The target is the CdiI immunity protein domain-containing protein from Nocardioides.

Target sequence: MTAASEAEWPALWHLMGAYLHQDFDAFGTIDENIDLFVVDSPDLAPALPSEIDRALRALPTEAALEAFVDDLGCQVRAPDNLTYREWLTRIADRVRAATA

Starting nanobody, numbered sequentially along the chain: QVQLVESGGGLVQAGGSLRLSCAASGRTSSIIVMGWFRQAPGKEREFVAAISWSGRLTYYADSVKGRFTISRDNAKNTVYLQMNSLKPEDTAVYYCAAYDPARGPGGGFDPYIYWGQGTQVTVSS

The two are predicted to dock like this:
């Protein structure tokens, strides 16, 4: 596992690199930016929960998850009250609900 | 690049209305959201409202919810801010902004925010 790439992680690559950027945080909350990803990327968004599930199985530690998320190009950190595992799980659940 | 041109600012009495426009031109195809920010003298710039490029999602700062409406005209690449029930505390320079996630040379994203020049809104008591 383990280098982040667009070919292996297309939905996560787009979400993290384009929508979870520090400058984009000024335009809305993290949740609003995830919702934008779903609306803008109907061909990628349905695969995102499965990609997250796969990453969570492959990366057992918080340090590995943080490094992976950084490698995807994400410029925001998990919220202070959440681990990266918890944060990624919430993202998957939100997108799963929005694409069901 | 992208050029953003704001219009519609001016002087209005409290309780009045004003409509701001922001026309986008140039290479706009990768923009995913446009919006409005404002800055009053001596204060930090603050978010006001944003609309996705598709027009399907809108976001508002709490201070303007119910009073301001953001919209867009797809045919003109123009975003509007309808400002109703204006208060003196809405006085500020209003800036249009557009977010472009832009691809960098390595295939990742190298995002950029384009800004307009600003338009003054003054609400008198």
């Amino acid at each position: 596992m383990t280098a982040a790439s667009e070919a292996e992680w297309p939905a996560l690559w787009h979400l993290m690199g384009a929508y979870l950027h520090q400058d984009f945080d000024a335009f809305g909350t993290i949740d609003e930016n995830i919702d934008l990803f779903v609306v803008d990327s109907p061909d990628l968004a349905p695969a995102l929960p499965s990609e997250i599930d796969r990453a969570l199985r492959a990366l057992p530690t918080e340090a590995a998850l943080e490094a992976f998320v950084d490698d995807l190009g994400c410029q925001v950190r998990a919220p202070d009250n959440l681990t990266y595992r918890e944060w990624l799980t919430r993202i998957a659940d939100r997108v799963r609900a929005a694409t069901a | 690049q992208v050029q953003l041109v704001e219009s519609g600012g001016g002087l209005v009495q409290a309780g009045g209305s004003l409509r701001l426009s922001c026309a986008a031109s140039g290479r706009t195809s990768s923009i995913i959201v446009m919006g409005w920010f404002r800055q009053a003298p001596g204060k930090e710039r603050e978010f006001v409202a944003a609309i996705s490029w598709s027009g399907r999602l809108t976001y508002y700062a709490d201070s303007v919810k119910g009073r301001f409406t953001i919209s867009r005209d797809n045919a003109k690449n123009t975003v509007y801010l309808q400002m109703n029930s204006l208060k003196p505390e809405d006085t500020a320079v209003y800036y249009c902004a557009a977010y472009d996630p832009a691809r960098g040379p390595g295939g990742g994203f190298d995002p950029y925010i384009y800004w307009g020049q600003g338009t003054q809104v003054t609400v008198s008591s």

All structures and binding effects are predictions from computer-modelled interfaces, not measurements.

The S52I mutant is predicted to underperform the current lead, which at this point is the starting nanobody. Ser52, in the binder's CDR2, only grazes the target's Leu36, and with isoleucine there the complex cannot be placed reliably. A bulkier, branched side chain may not fit this margin of the interface.

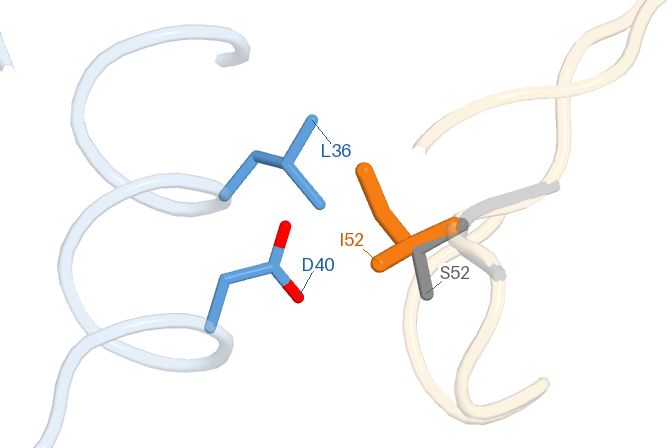
S52I, overlaid on the earlier pose, near target Leu36 and Asp40, with the old side chain gray, the new one orange and target residues blue. Each close-up shows one of several predicted models, with close polar atoms joined by dashes; the discussion ignores those that don't recur across predictions.

Predicted binding by the I113W mutant trails that of the current lead. Ile113 in CDR3 rests against the target's Asp23 and Phe27, whereas the tryptophan version has no dependable pose. The indole ring is probably too large for the space that isoleucine fills.

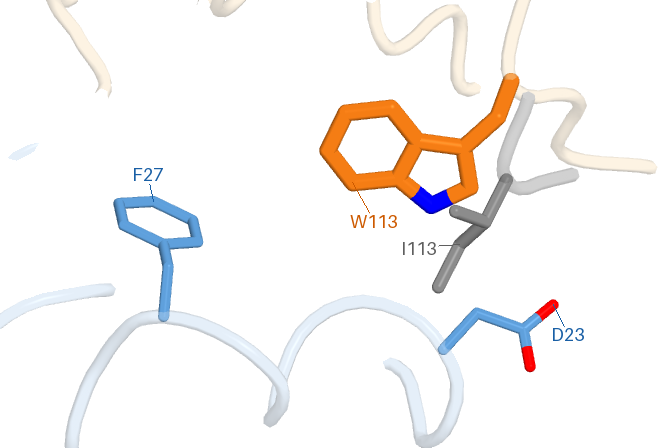
I113W beside target Asp23 and Phe27.

I32L in CDR1 has a neutral influence on predicted binding and is not kept. Ile32 packs against the target's Tyr19, Phe24 and Leu36. Leucine retains Tyr19 but exchanges the others for Asp40, which also gains a hydrogen bond from the binder's Ser54. The new interactions may offset the lost hydrophobic packing.

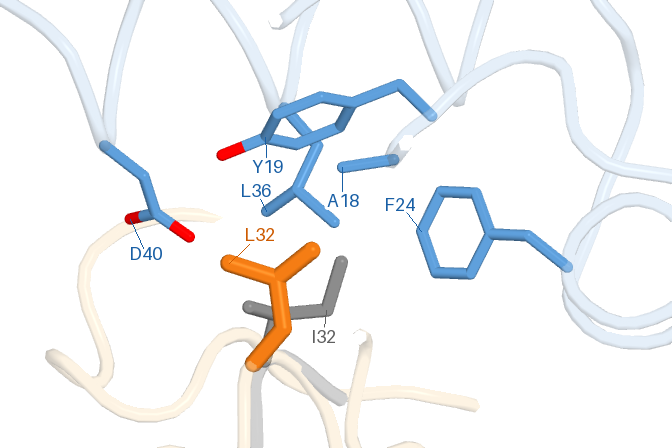
I32L with target Tyr19, Phe24, Leu36 and Asp40.

Compared with the current lead, V33L is predicted to be weaker. Val33 in CDR1 lies against the target's Phe24 and Phe27, and the mutant gives no trustworthy pose. Leucine is also hydrophobic, so the likely problem is the shape of its forked tip against these rings.

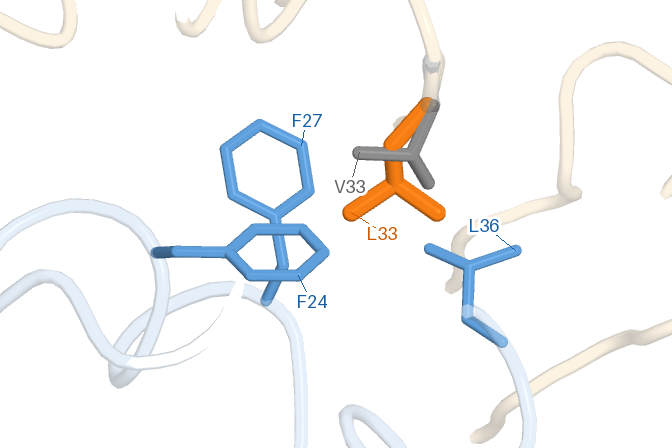
V33L, overlaid on the earlier pose, with target Phe24, Phe27 and Leu36.

The L57A mutant underperforms the current lead in the prediction. Leu57 in CDR2 covers Asp35, Leu36 and Val39 on a target helix. Alanine's methyl group is presumably too short to cover this patch, and the binder's placement becomes uncertain.

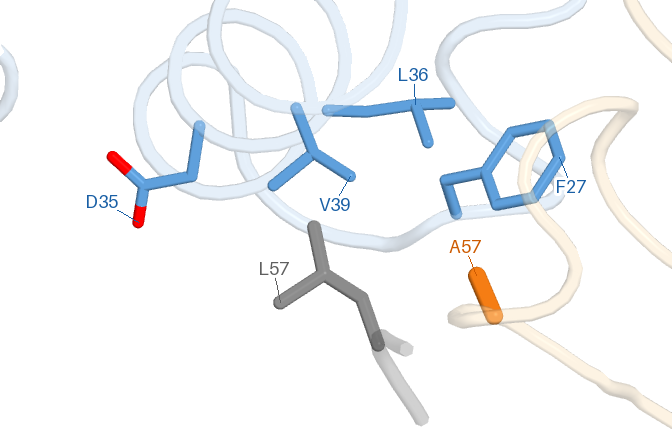
L57A facing target Asp35, Leu36 and Val39.

Computed binding by the R56Q, Y112K mutant surpasses that of the current lead, and both edits are carried forward. In CDR2, Gln56 packs against the target's Val39 just as arginine does. Position 112 in CDR3 makes no lasting target contact as either tyrosine or lysine. The contacts do not explain the gain, and neither edit can be credited alone.

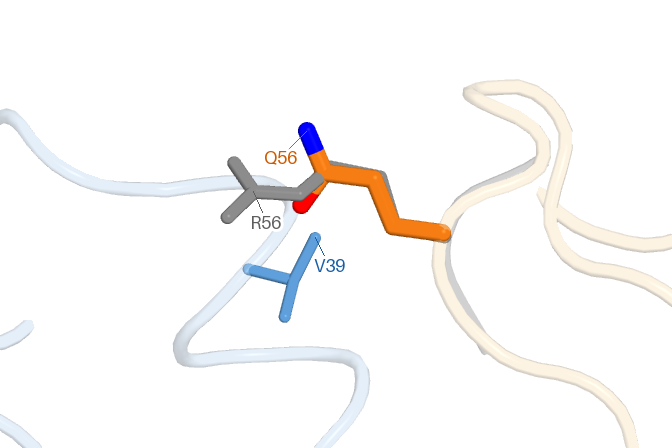
R56Q next to target Val39.

Together, S29D and A98V have a neutral effect on predicted binding, and the lead is unchanged. Position 29 in CDR1 has no stable contact with the target before or after. Position 98 in CDR3 only brushes the target's Phe27 as either alanine or valine, so the added charge and bulk appear to find no partner.

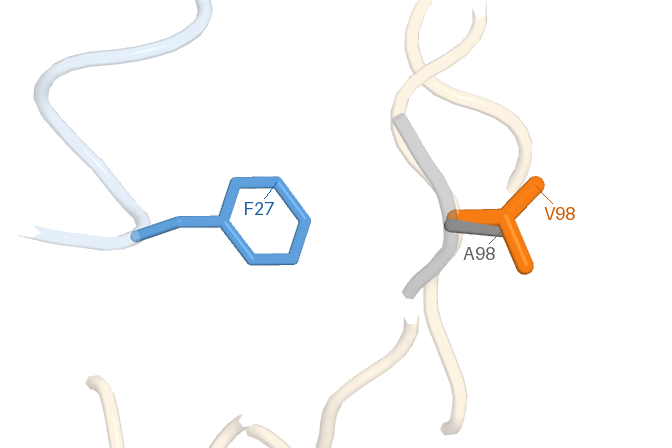
A98V near target Phe27.

Against the current lead, P101V is predicted to be equivalent and is not adopted. Proline and valine at this CDR3 position both pack against the target's Ala18. They are similarly compact and nonpolar, which suggests that the proline ring itself is dispensable.

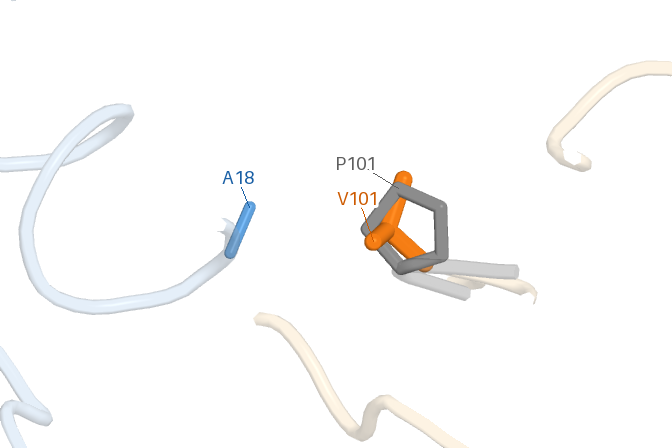
P101V beside target Ala18.

The G107P mutant is predicted to underperform the current lead by a wide margin. Gly107 in CDR3 makes only glancing contact with the target's Glu6, yet proline leaves no reliable pose. Glycine permits backbone angles that proline forbids, so the edit may distort the loop that presents the binder's Arg103 and Phe109.

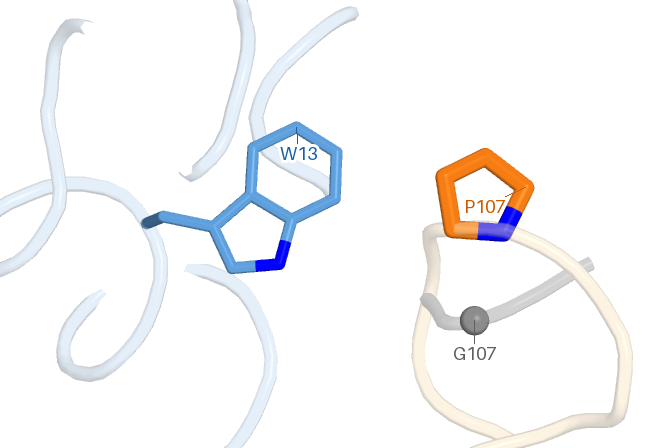
G107P near target Trp13.

Modelled binding by the F109Q mutant falls far behind that of the current lead. Phe109 in CDR3 lies across Trp13, His14, Gly17 and Ala18 of a target helix, where the small glycine and alanine likely leave room for a flat ring. Polar glutamine probably cannot replace that broad packing, and the mutant has no well-defined pose.

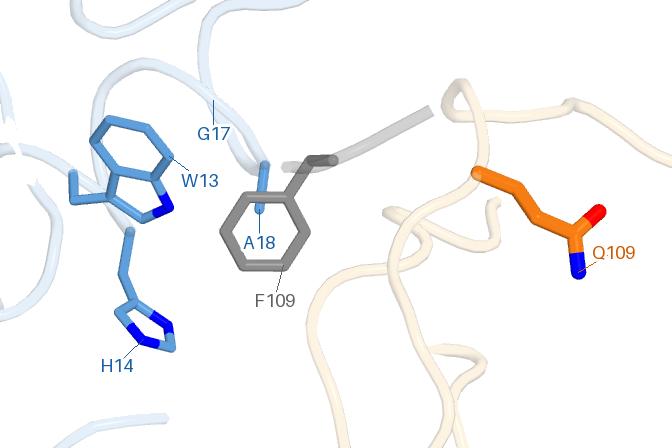
F109Q, overlaid on the earlier pose, with target Trp13, His14, Gly17 and Ala18.

The combination of I32F, P101W and I113R strongly disfavors predicted binding. In the lead, Ile32 meets the target's Tyr19, Phe24 and Leu36, Pro101 meets Ala18, and Ile113 meets Asp23 and Phe27. The mutant cannot be positioned with confidence. Every replacement is larger and arginine adds a charge, so crowding is plausible, but the responsible edit is unknown.

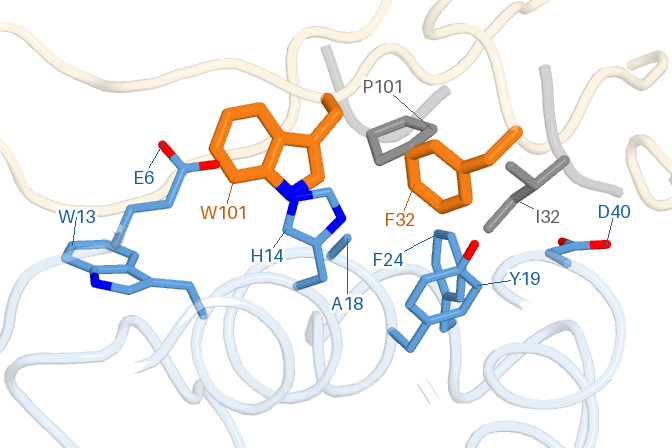
I32F and P101W with target Ala18, Tyr19 and Phe24 among the surrounding residues.

Relative to the current lead, the I32Y, P101F, R103N mutant is predicted to be much weaker, and its pose is unresolved. Aromatic rings again replace the binder's compact Ile32 and Pro101. In addition, Arg103 in CDR3 forms a salt bridge with the target's Glu6 and a hydrogen bond to His14, and neutral asparagine cannot supply that charge. Crowding, lost polar contacts or both could account for the result.

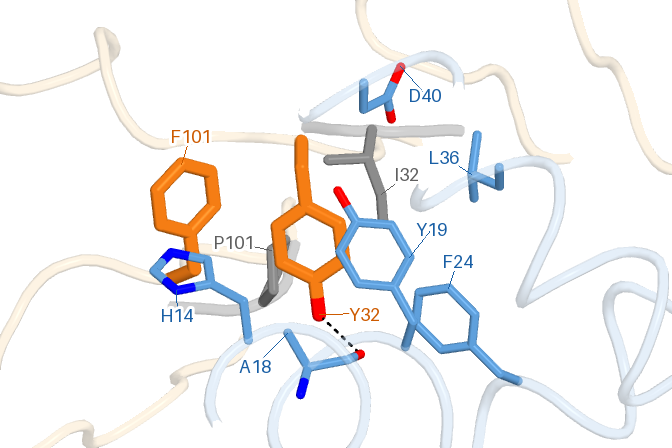
I32Y and P101F with target Ala18, Tyr19, Phe24 and Leu36.

The M34V, Y99M, P101V mutant is predicted to outperform the current lead and replaces it. Position 34 in CDR1 stays at the fringe of the target's Phe27. In CDR3, Met99 keeps tyrosine's packing on the target's Phe24 and Phe27 but gives up His21 and a hydrogen bond to the Ala18 backbone, while Val101 reaches Phe24 as well as Ala18. The binder's Val33 gains target Leu36, and its Ile32 loses Phe24.

Repacking around the target's phenylalanines may outweigh the lost hydrogen bond. Because P101V alone is neutral, the gain seems to need at least one of the other edits.

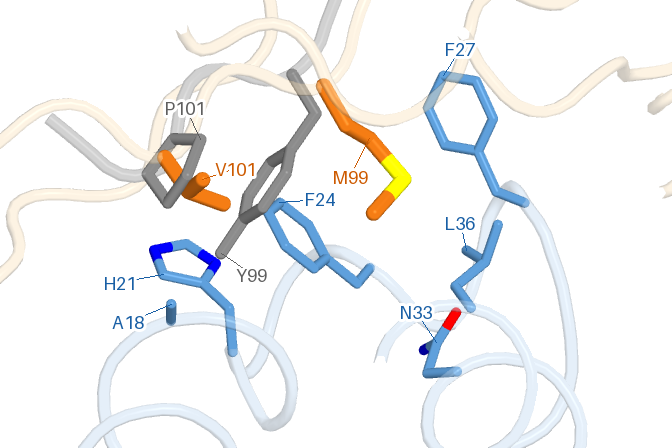
Y99M and P101V with target Ala18, His21, Phe24 and Phe27.

Predicted binding by the V33M mutant exceeds that of the current lead, and the edit is kept. Methionine contacts the same target residues as valine, Phe27 and Leu36. Its flexible, unbranched chain may fill the space between them more closely where leucine's fork does not, although V33L was made in a different background.

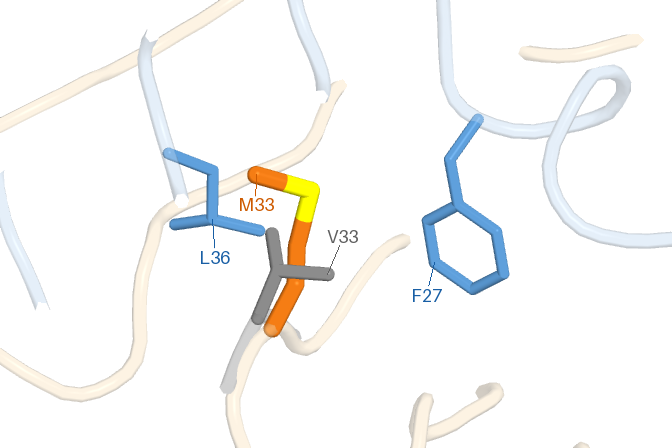
V33M with target Phe27 and Leu36.

V101F in CDR3 strongly disfavors binding in the model. Val101 fits against the target's Ala18 and Phe24, while phenylalanine yields no credible pose. This single edit points to a size limit, consistent with the tolerance of proline and valine and with the poor predictions for both combinations carrying an aromatic ring here.

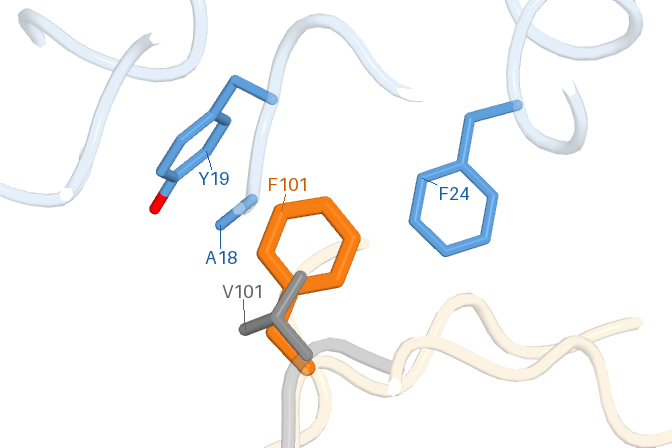
V101F with target Ala18, Tyr19 and Phe24.

Set against the current lead, M99L is predicted to be weaker. Leucine still packs against the target's Phe24 and Phe27. Elsewhere, the binder's Ala50 gains contact with Phe27 and its Pro111 loses Ala18. The branched side chain may shift the fit, though these contacts do not clearly explain the decline.

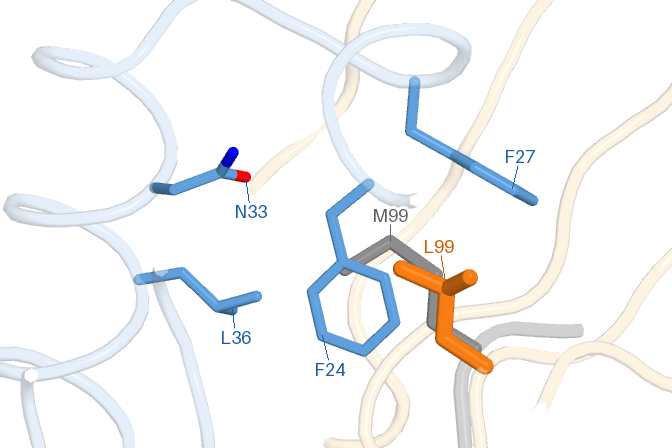
M99L with target Phe24 and Phe27.

The Y59K mutant is predicted to outperform the current lead and is adopted. Tyr59 in CDR2 simply packs against the target's Glu32 in the lead. Lysine forms a salt bridge with that residue and a hydrogen bond to the Phe27 backbone. Its long, positively charged side chain appears better matched to this acidic edge of the site.

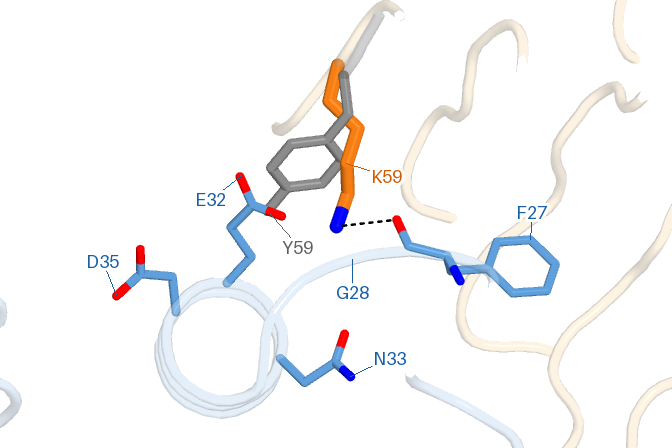
Y59K with target Phe27 and Glu32.

This mutant is the best design overall, carrying V33M, M34V, R56Q, Y59K, Y99M, P101V and Y112K. It is predicted to bind far better than the starting nanobody, and its interface is modelled with confidence.

Final sequence: QVQLVESGGGLVQAGGSLRLSCAASGRTSSIIMVGWFRQAPGKEREFVAAISWSGQLTKYADSVKGRFTISRDNAKNTVYLQMNSLKPEDTAVYYCAAMDVARGPGGGFDPKIYWGQGTQVTVSS

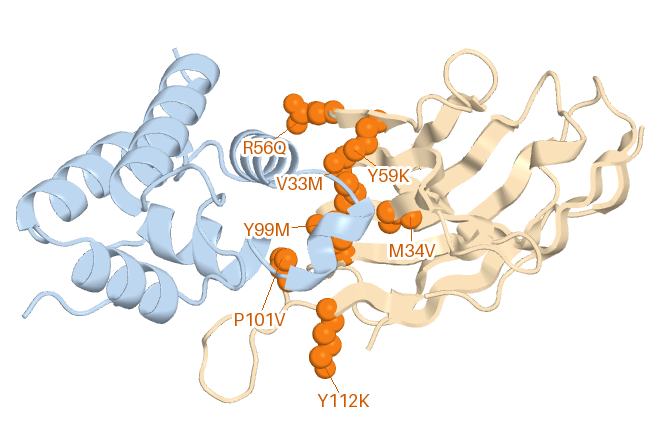
The final complex, with the target pale blue, the binder pale orange and the side chains that differ from the start as orange spheres.

For this target, the predictions favor close nonpolar packing around its Phe24 and Phe27, supplied by the binder's Met33, framework Phe37, Ala97, Met99, Val101, Pro111 and Ile113. Methionine is preferred at 33 and 99, and a compact side chain at 101. On either side, the binder's aromatic Phe109 covers the helix from target Trp13 to Ala18, while its aliphatic Ile32 and Leu57 cover target Tyr19, Leu36 and Val39. Positive charges suit the acidic rim, with binder Lys59 pairing with target Glu32 and binder Arg103 with target Glu6, although Arg103 is never varied alone.

In the binder, the predictions argue against leucine at 33 or 99, isoleucine at 52, alanine at 57, aromatic rings at 101, proline at 107, glutamine at 109 and tryptophan at 113. Aromatics at 32 and arginine at 113 are suspect, but appear only in combination. Overall, the modelled site favors side chains that fit its hydrophobic centre without excess bulk, bordered by charges that complement its glutamates.